The target is a TnsA endonuclease N-terminal domain-containing protein: MVKPSERGNYEHPKKSPFSLERYDSGWEKEYMEQLDEDPNVAKWTKNHNIRIPFVDDAGYRKNFEPDFLIEKTDGTKEIHEVKGGHLMNRDTELKMKAGQLFCEARKMKFRLITK

The starting binder is a nanobody, numbered sequentially along its chain: EVQLVESGGGLVQPGGSLRLSCAASGRSFSNLVMAWYRQAPGKGRELVAGINLDGSTNYADSVKGRFTISRDNAKNTLYLQMNSLRPEDTAVYYCAAVELRRLGNLYTITAPDFYWGQGTLVTVSS

The two are predicted to dock like this:
């Protein structure tokens, strides 16, 4: 059983364009498994080059790389960020706002996924 | 859609105790991840304590062992019990929440923004 803090390789994902997807926590591995079994998901990957600009709490422009790019069976795309631990912090708030704006401009959805 | 109202702030002597309450409006209280933040004059807002849906909690190092976060789902209320208060605990205390929706075995956020109360002032002074 993979612990939540464990890193590794998810081999032969059912719905990824790659034969191998790297996970950075047990939370991400659990989500990969769920995505592979979700009938509404056509494809997913963590191996994307998406960078989302945001302004941090100090006012500086920064970028973050979200966790998952997902294509649904109806053709729509979503960006999902997997967040473990406690959600209530300013960094999470700012990144969620930036992710939502980024996705809305591109007719996509931004979602935070947690356990 | 979610409104948060804090109460219970006031003036207290060092070493004293105070209990803050945060009343949440709405029928989704059980789906809220909640926290207390504080902001001292001239300083940034900092996390004090948080509580997840499963009841797990986290605390800032400066308050561990002195403060206890809890919630009462029947009363739609979040609490912060503050014991052994120190002058450096003087701040405006804010209740904060984010609403979650179930997505399979996991949760997703149903709204893009966090909800904040108006704050309640706690002054620790002799």
């Amino acid at each position: 059983m993979v612990k939540p803090s464990e890193r590794g390789n998810y081999e032969h994902p059912k719905k990824s364009p790659f034969s191998l997807e790297r996970y950075d926590s047990g939370w991400e591995k659990e989500y990969m498994e769920q995505l592979d079994e979700d009938p509404n998901v056509a494809k997913w990957t963590k191996n994307h080059n998406i960078r989302i600009p945001f302004v941090d709490d100090a006012g500086y422009r920064k970028n973050f790389e979200p966790d998952f790019l997902i294509e649904k069976t109806d053709g729509t795309k979503e960006i999902h960020e997997v967040k473990g631990g406690h959600l209530m912090n300013r960094d999470t708030e700012l990144k969620m706002k930036a992710g939502q704006l980024f996705c809305e401009a591109r007719k996509m959805k931004f979602r935070l996924i947690t356990k | 859609e979610v409104q948060l109202v804090e109460s219970g702030g006031g003036l207290v002597q060092p070493g004293g105790s105070l209990r803050l309450s945060c009343a949440a409006s709405g029928r989704s209280f059980s789906n809220l991840v909640m926290a207390w933040y504080r902001q001292a004059p001239g300083k940034g807002r900092e996390l004090v304590a948080g509580i997840n849906l499963d009841g797990s909690t986290n605390y800032a190092d400066s308050v561990k062992g002195r403060f206890t976060i809890s919630r009462d789902n029947a009363k739609n209320t979040l609490y912060l019990q503050m014991n052994s208060l120190r002058p450096e605990d003087t701040a405006v205390y804010y209740c904060a929440a984010v609403e979650l929706r179930r997505l399979g075995n996991l949760y997703t956020i149903t709204a893009p923004d966090f909800y904040w109360g108006q704050g309640t002032l706690v002054t620790v002074s002799s």

All structures and binding changes described here are computed predictions, not measurements.

Round 1 tests Ile109Phe in the binder's CDR3 loop, where the isoleucine lies against target Met96 and Leu112 and shares a backbone hydrogen bond with the latter. The predicted outcome is a wash, and the starting design remains the running best. Phenylalanine touches the same residues, suggesting room for a ring, but the backbone bond disappears, as does a hydrogen bond from binder Asn52 to target His86.

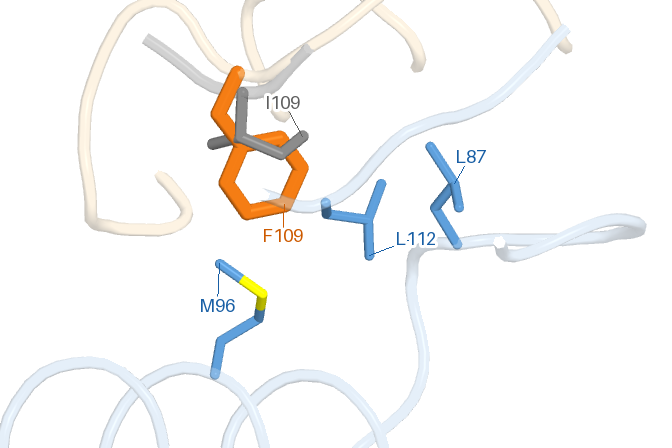
Ile109Phe is shown with target Leu87, Met96 and Leu112, with the old side chain gray, the new one orange and target residues blue. The close-ups each come from a single predicted structure, whose polar contacts are dashed; the text goes by what most predictions agree on, which may be fewer bonds.

Round 2 combines Ala96Leu, Leu100His and Ile109Val in CDR3. The alanine grazes target Met88, the leucine rests on target Leu87 and Thr114, and the isoleucine sits as before. The model estimates that the set boosts binding, and it becomes the running best. Binder His100 now meets target Met88, Val109 keeps only the contacts with target Leu112, and Leu96 has no lasting partner. Binder Tyr37 and Trp116 gain hydrogen bonds to the target's Arg90 backbone and Glu93, respectively, while contacts with target His86 are lost. The binder may be settling differently, but no single mutation can take the credit.

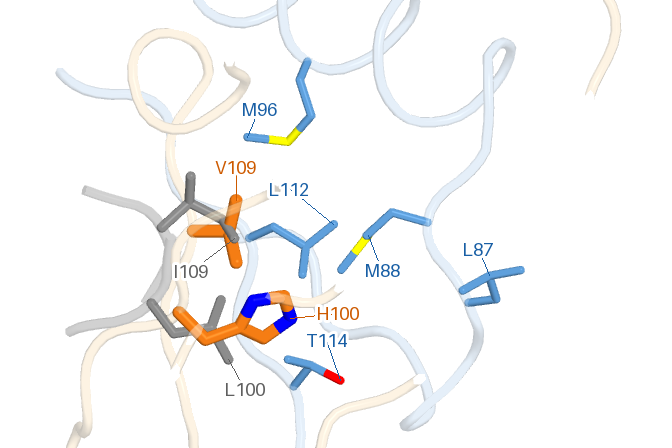
Ile109Val and Leu100His are shown with target Leu87, Met88, Met96, Leu112 and Thr114.

Round 3 introduces Val33Leu in CDR1, Gly50Ile in CDR2 and Val109Tyr. The first two positions brush the target loop around Leu87, while the third pairs with the target strand at Leu112. The variant is expected to bind far worse. The model cannot place it reliably, so crowding by the larger side chains is only a possible explanation.

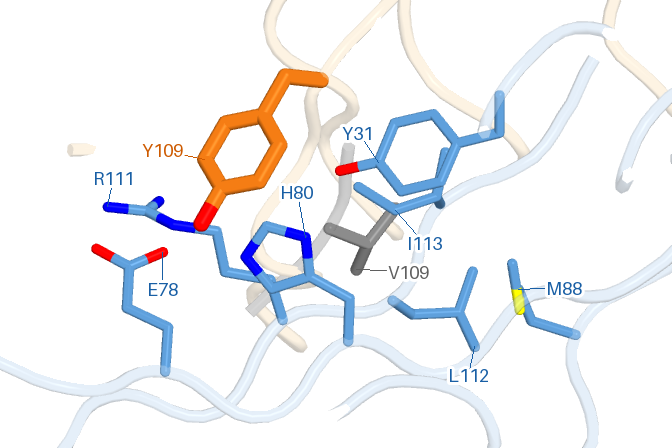
Val109Tyr is overlaid on the earlier pose, near target Met88, Arg111, Leu112 and Ile113.

Round 4 brings Val98Tyr, His100Tyr and Tyr107Ser into CDR3. The valine and histidine press against target Met88, and binder Tyr107 lies along target Thr114 and Lys115, bonding backbone to backbone with the threonine. The computed result is a large loss relative to the running best. No dependable complex emerges to show whether added bulk or the missing ring at position 107 is responsible.

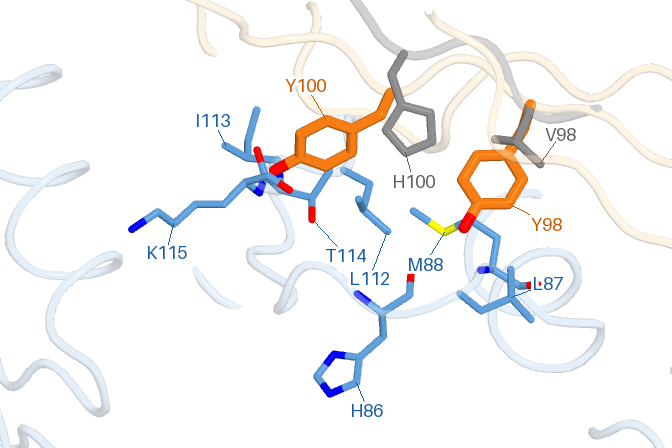
His100Tyr and Val98Tyr are overlaid on the earlier pose, near target His86, Leu87, Met88 and Thr114.

Round 5 makes Leu103Arg, Ala111Thr and Pro112Asn, also in CDR3. The leucine skims target Gln34 and Ile113, the alanine sits against a target helix at Met96, Lys97 and Gln100, and the proline touches that same glutamine. Together the mutations greatly weaken predicted binding. The binder's placement becomes uncertain, leaving no contacts to explain the loss.

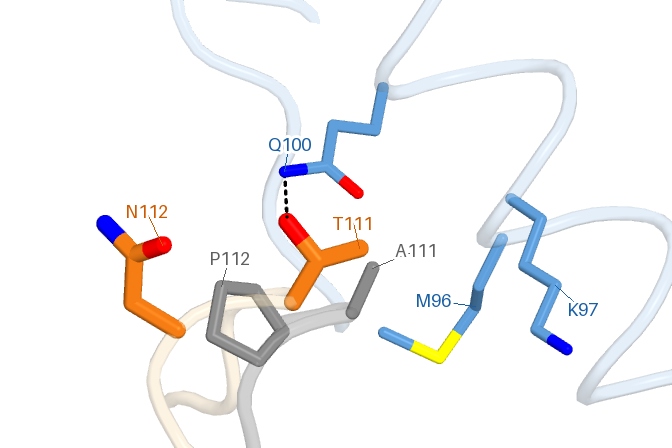
Ala111Thr and Pro112Asn are shown with target Met96, Lys97 and Gln100.

Round 6 tries Ile51Phe, Ala111Gln and Phe114His. The CDR2 isoleucine only just reaches target Leu87, while the alanine and phenylalanine face the target helix, the latter at Glu93 and Met96. Against the running best, the predicted outcome is a large loss. There is no trustworthy pose, though polar replacements might suit the greasy side chain of target Met96 poorly.

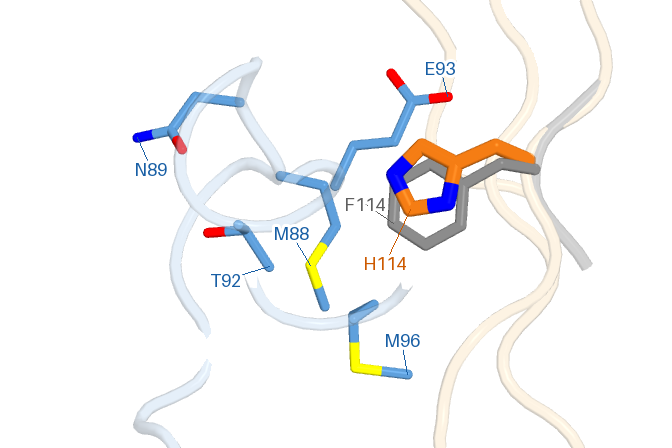
Phe114His is overlaid on the earlier pose, near target Met88, Thr92, Glu93 and Met96.

Round 7 tests Tyr107Arg alone, replacing the ring that lies on target Thr114 and Lys115. The model estimates that it sharply diminishes binding, and finds no convincing arrangement of the pair. A likely reason is that arginine removes an aromatic surface and brings positive charge close to the target's lysine.

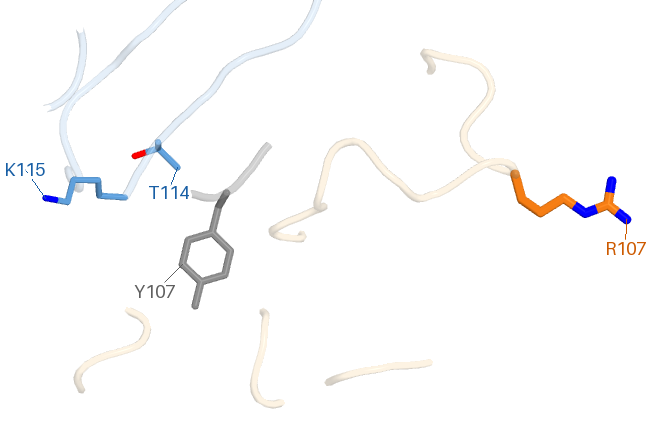
Tyr107Arg is overlaid on the earlier pose, beside target Thr114 and Lys115.

Round 8 isolates Ala111Asn, at the methyl group facing target Met96, Lys97 and Gln100. With it in place, the binder is expected to bind worse, and its position is unresolved. The fit against the helix may leave room only for a small residue, which would agree with the losses in the sets containing threonine or glutamine here.

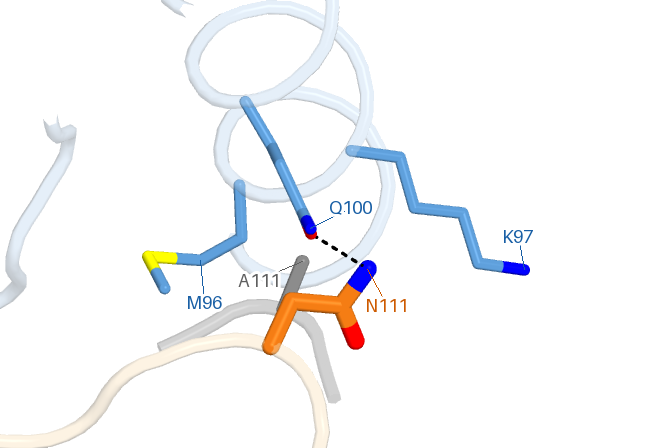
Ala111Asn is shown with target Met96, Lys97 and Gln100.

Round 9 joins Val33Glu, Ala111Leu and Phe114Ile. The valine lightly touches target Leu87 and Met88, and the other two lean on the helix around target Met96. Computed binding falls far below the running best, with no reliable structure. A charge beside the hydrophobic loop, bulk at binder position 111 and the loss of a ring could each contribute.

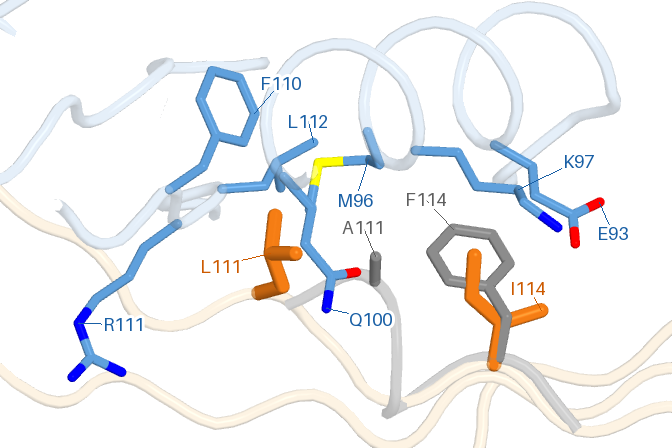
Phe114Ile and Ala111Leu are overlaid on the earlier pose, near target Glu93, Met96, Lys97 and Gln100.

Round 10 examines Asn52Ser, Asn105Lys and Thr108Gln. Binder Asn52, in CDR2, touches target Leu87 and hydrogen-bonds to its backbone, binder Thr108 bonds to the backbone of target Leu112, and binder Asn105 has no regular partner. The set weakens predicted binding. The serine loses hold, the lysine grazes target Lys115, and the glutamine switches to bonding and packing with target Arg111. Binder Arg45 also comes near the like-charged target Arg90. The new bond probably fails to make up for this repulsion and the lost bonds to the target's backbone.

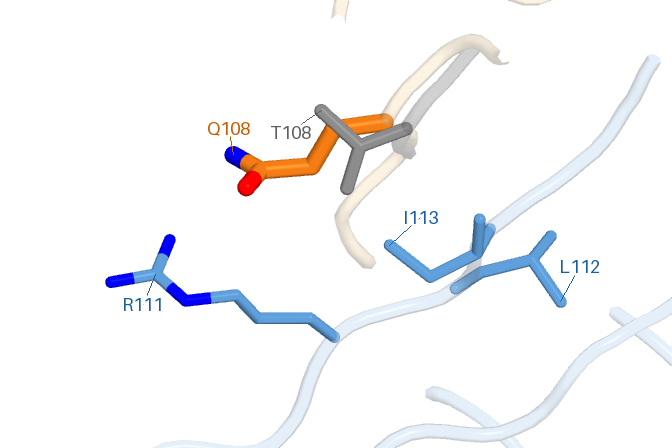
Thr108Gln is shown with target Arg111, Leu112 and Ile113.

Round 11 makes the single CDR3 mutation Thr110Trp, where threonine has glancing contact with target Met96, Phe110 and Arg111. The predicted outcome is a large loss, and no well-defined complex results. The bulky indole may not fit where the target's helix and strand meet, since light contact need not mean spare room.

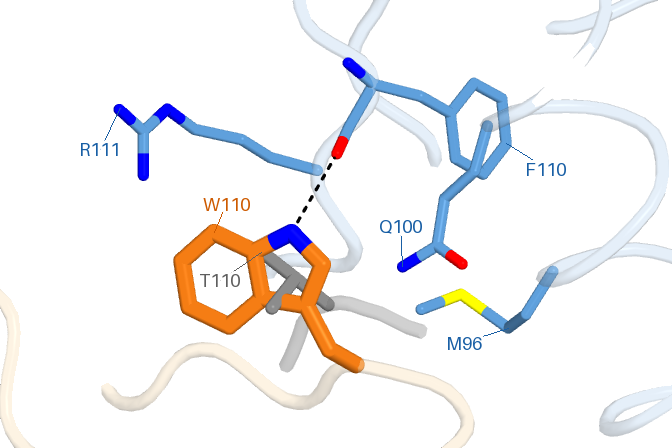
Thr110Trp is shown with target Met96, Gln100, Phe110 and Arg111.

Round 12 combines His100Leu, Leu106Phe and Val109Phe in CDR3. The histidine rests on target Met88, the leucine on target Tyr31, Ile113, Thr114 and Lys115, and the valine on target Leu112. The model estimates that the set greatly boosts binding, and it becomes the running best. Binder Phe106 keeps the leucine's partners and reaches along a target helix to Trp27, Glu30 and Gln34. Binder Phe109 retains the backbone bond and adds target Leu87, Thr92 and Met96, while the restored Leu100 merely brushes target Thr114. Elsewhere, binder Ala35 and Leu47 close onto target Met88, although the bond to target Arg90 is lost. The rings plausibly fill hydrophobic space between the target's strand and helices. Neither is isolated here, however, and phenylalanine at 109 brings no predicted gain over isoleucine in round 1.

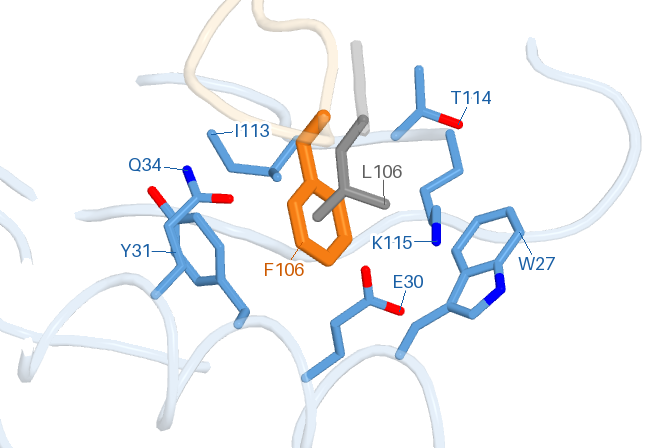
Leu106Phe is shown with target Trp27, Glu30, Tyr31, Gln34, Ile113, Thr114 and Lys115.

Round 13 applies Val33Ala, Tyr107Phe and Phe109Leu. The valine now packs against target Leu87 and Met88, the tyrosine holds target Thr114 through its backbone, and the phenylalanine spans target Leu87, Thr92, Met96 and Leu112. This variant is expected to bind worse. Binder Phe107 keeps the backbone bond and touches target Lys115, but the alanine scarcely reaches target Leu87 and the leucine retains only target Leu112. Thinner packing at binder positions 33 and 109 seems the likeliest cause.

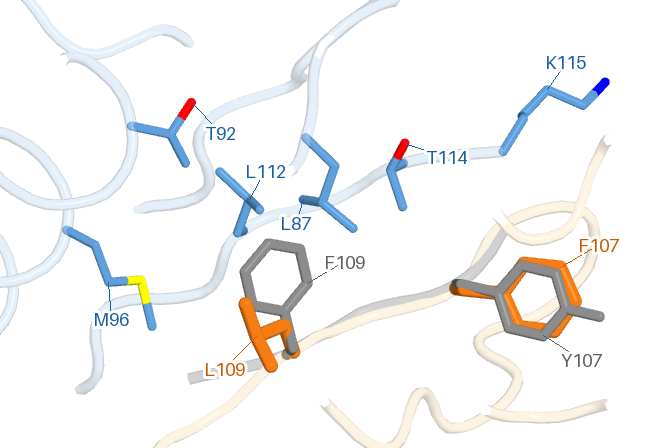
Phe109Leu and Tyr107Phe are shown with target Leu87, Thr92, Met96, Leu112, Thr114 and Lys115.

Round 14 introduces Tyr107Asp, Thr108Met and Thr110Tyr. The original residues follow the target strand, the first bonding to its Thr114, the second to its Leu112, and the third resting on its Lys109 and Arg111. The computed result is a large loss relative to the running best. Without a credible pose the cause stays open, though the earlier variants that remove the ring at 107 or enlarge 110 fare similarly.

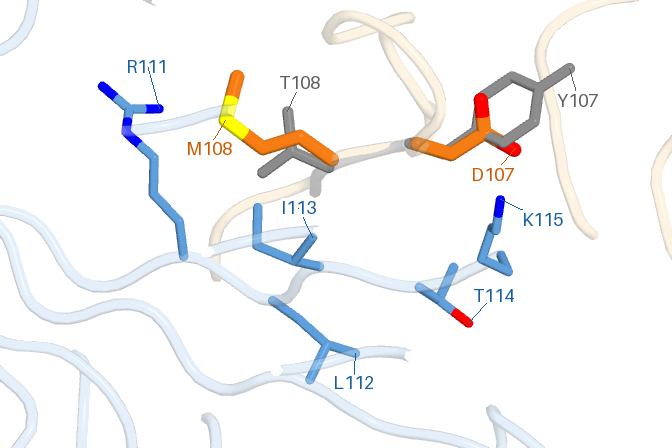
Tyr107Asp and Thr108Met are shown with target Arg111 through Lys115.

Round 15 tests Met34Ile, Asn105Gln and Phe106Leu. The CDR1 methionine grazes target Met88, the asparagine's backbone bonds to target Gln34, and the phenylalanine bridges target helix and strand around Tyr31 and Ile113. These mutations greatly weaken predicted binding and leave the binder's placement in doubt. Losing the ring's broad contact is a reasonable suspect, although earlier designs dock with leucine there.

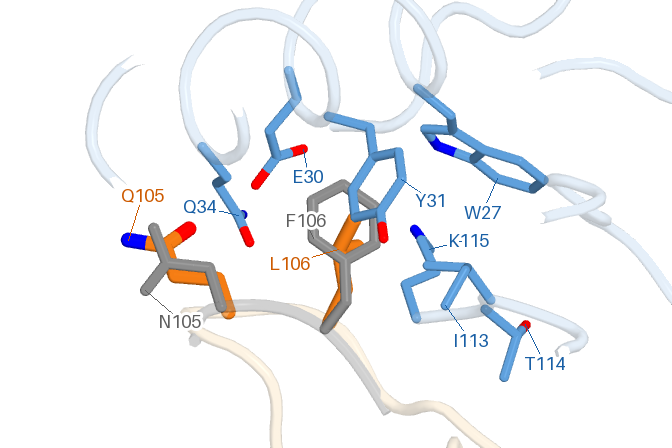
Phe106Leu and Asn105Gln are shown with target Trp27, Tyr31, Gln34 and Ile113.

Round 16 makes Phe106Gly, Thr108Tyr and Phe109Ile, changing the ring beside target Tyr31, the hydroxyl bonded to target Leu112 and the ring beside target Met96. The predicted outcome is a large loss. Glycine keeps only a faint touch on target Thr114, tyrosine trades the hydrogen bond for packing on target Arg111, and isoleucine no longer reaches target Leu87 or Thr92. Contacts with target Met88 also thin out, while others form at target Glu93. The emptied space at binder position 106 probably matters, alongside the other changes.

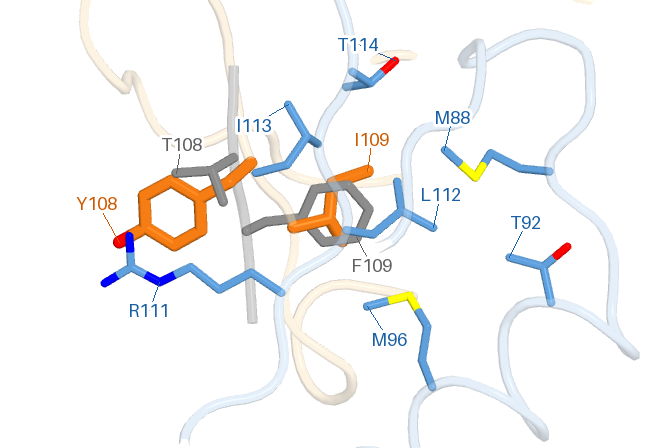
Phe109Ile and Thr108Tyr are shown with target Thr92, Met96, Arg111 and Leu112.

Round 17 tests Pro112Asp alone, at a CDR3 proline that has no persistent target contact in the running best. The model estimates that it boosts binding, and the mutation is kept. The aspartate forms a salt bridge with target Lys109, so the gain likely comes from giving an idle position a complementary charge.

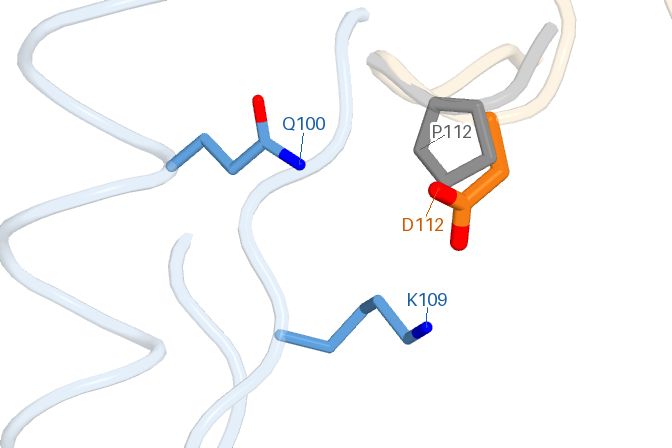
Pro112Asp is shown with target Gln100 and Lys109.

The best design of the series carries Ala96Leu, Leu106Phe, Ile109Phe and Pro112Asp, and is predicted to bind far better than the start: EVQLVESGGGLVQPGGSLRLSCAASGRSFSNLVMAWYRQAPGKGRELVAGINLDGSTNYADSVKGRFTISRDNAKNTLYLQMNSLRPEDTAVYYCLAVELRRLGNFYTFTADDFYWGQGTLVTVSS

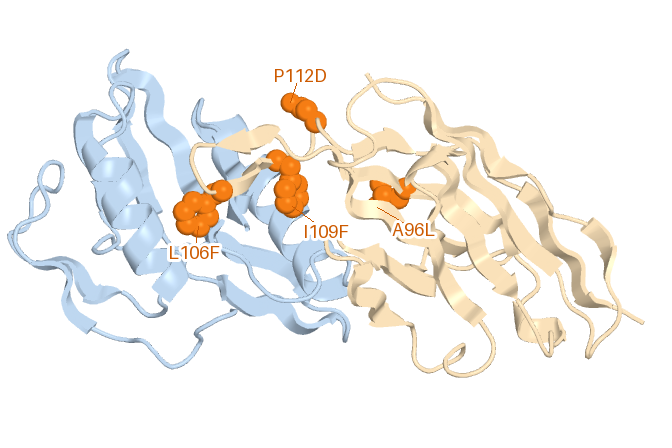
The final complex is shown with the target pale blue, the binder pale orange and the side chains that differ from the start as orange spheres.

Against this target, the predictions favor a CDR3 that runs along the target strand from Lys109 to Thr114. Binder positions 107 and 109 pair with it backbone to backbone, and a short threonine at 108 adds a side-chain hydrogen bond. Around that anchor, they favor aromatic side chains: phenylalanine at 106 to reach the helix bearing target Trp27 and Tyr31, a ring at 107 beside target Lys115, and phenylalanine at 109 against target Met96 and Leu112. The support for 106 and 109 comes from combined mutations. Single mutations support an acid at binder position 112, opposite target Lys109, and small residues at 110 and 111.

The favored design also covers the target's Leu87 and Met88 loop with hydrophobic binder residues Val33, Ala35, Leu47 and Val98, bonds to its backbone through Asn52 and Asn58, and rests binder Phe114 on target Met96. The predictions disfavor arginine at binder position 107 and added bulk at 110 or 111. Less directly, they argue against shrinking the rings at 106 and 109 or giving up hydrogen bonds to the target's backbone.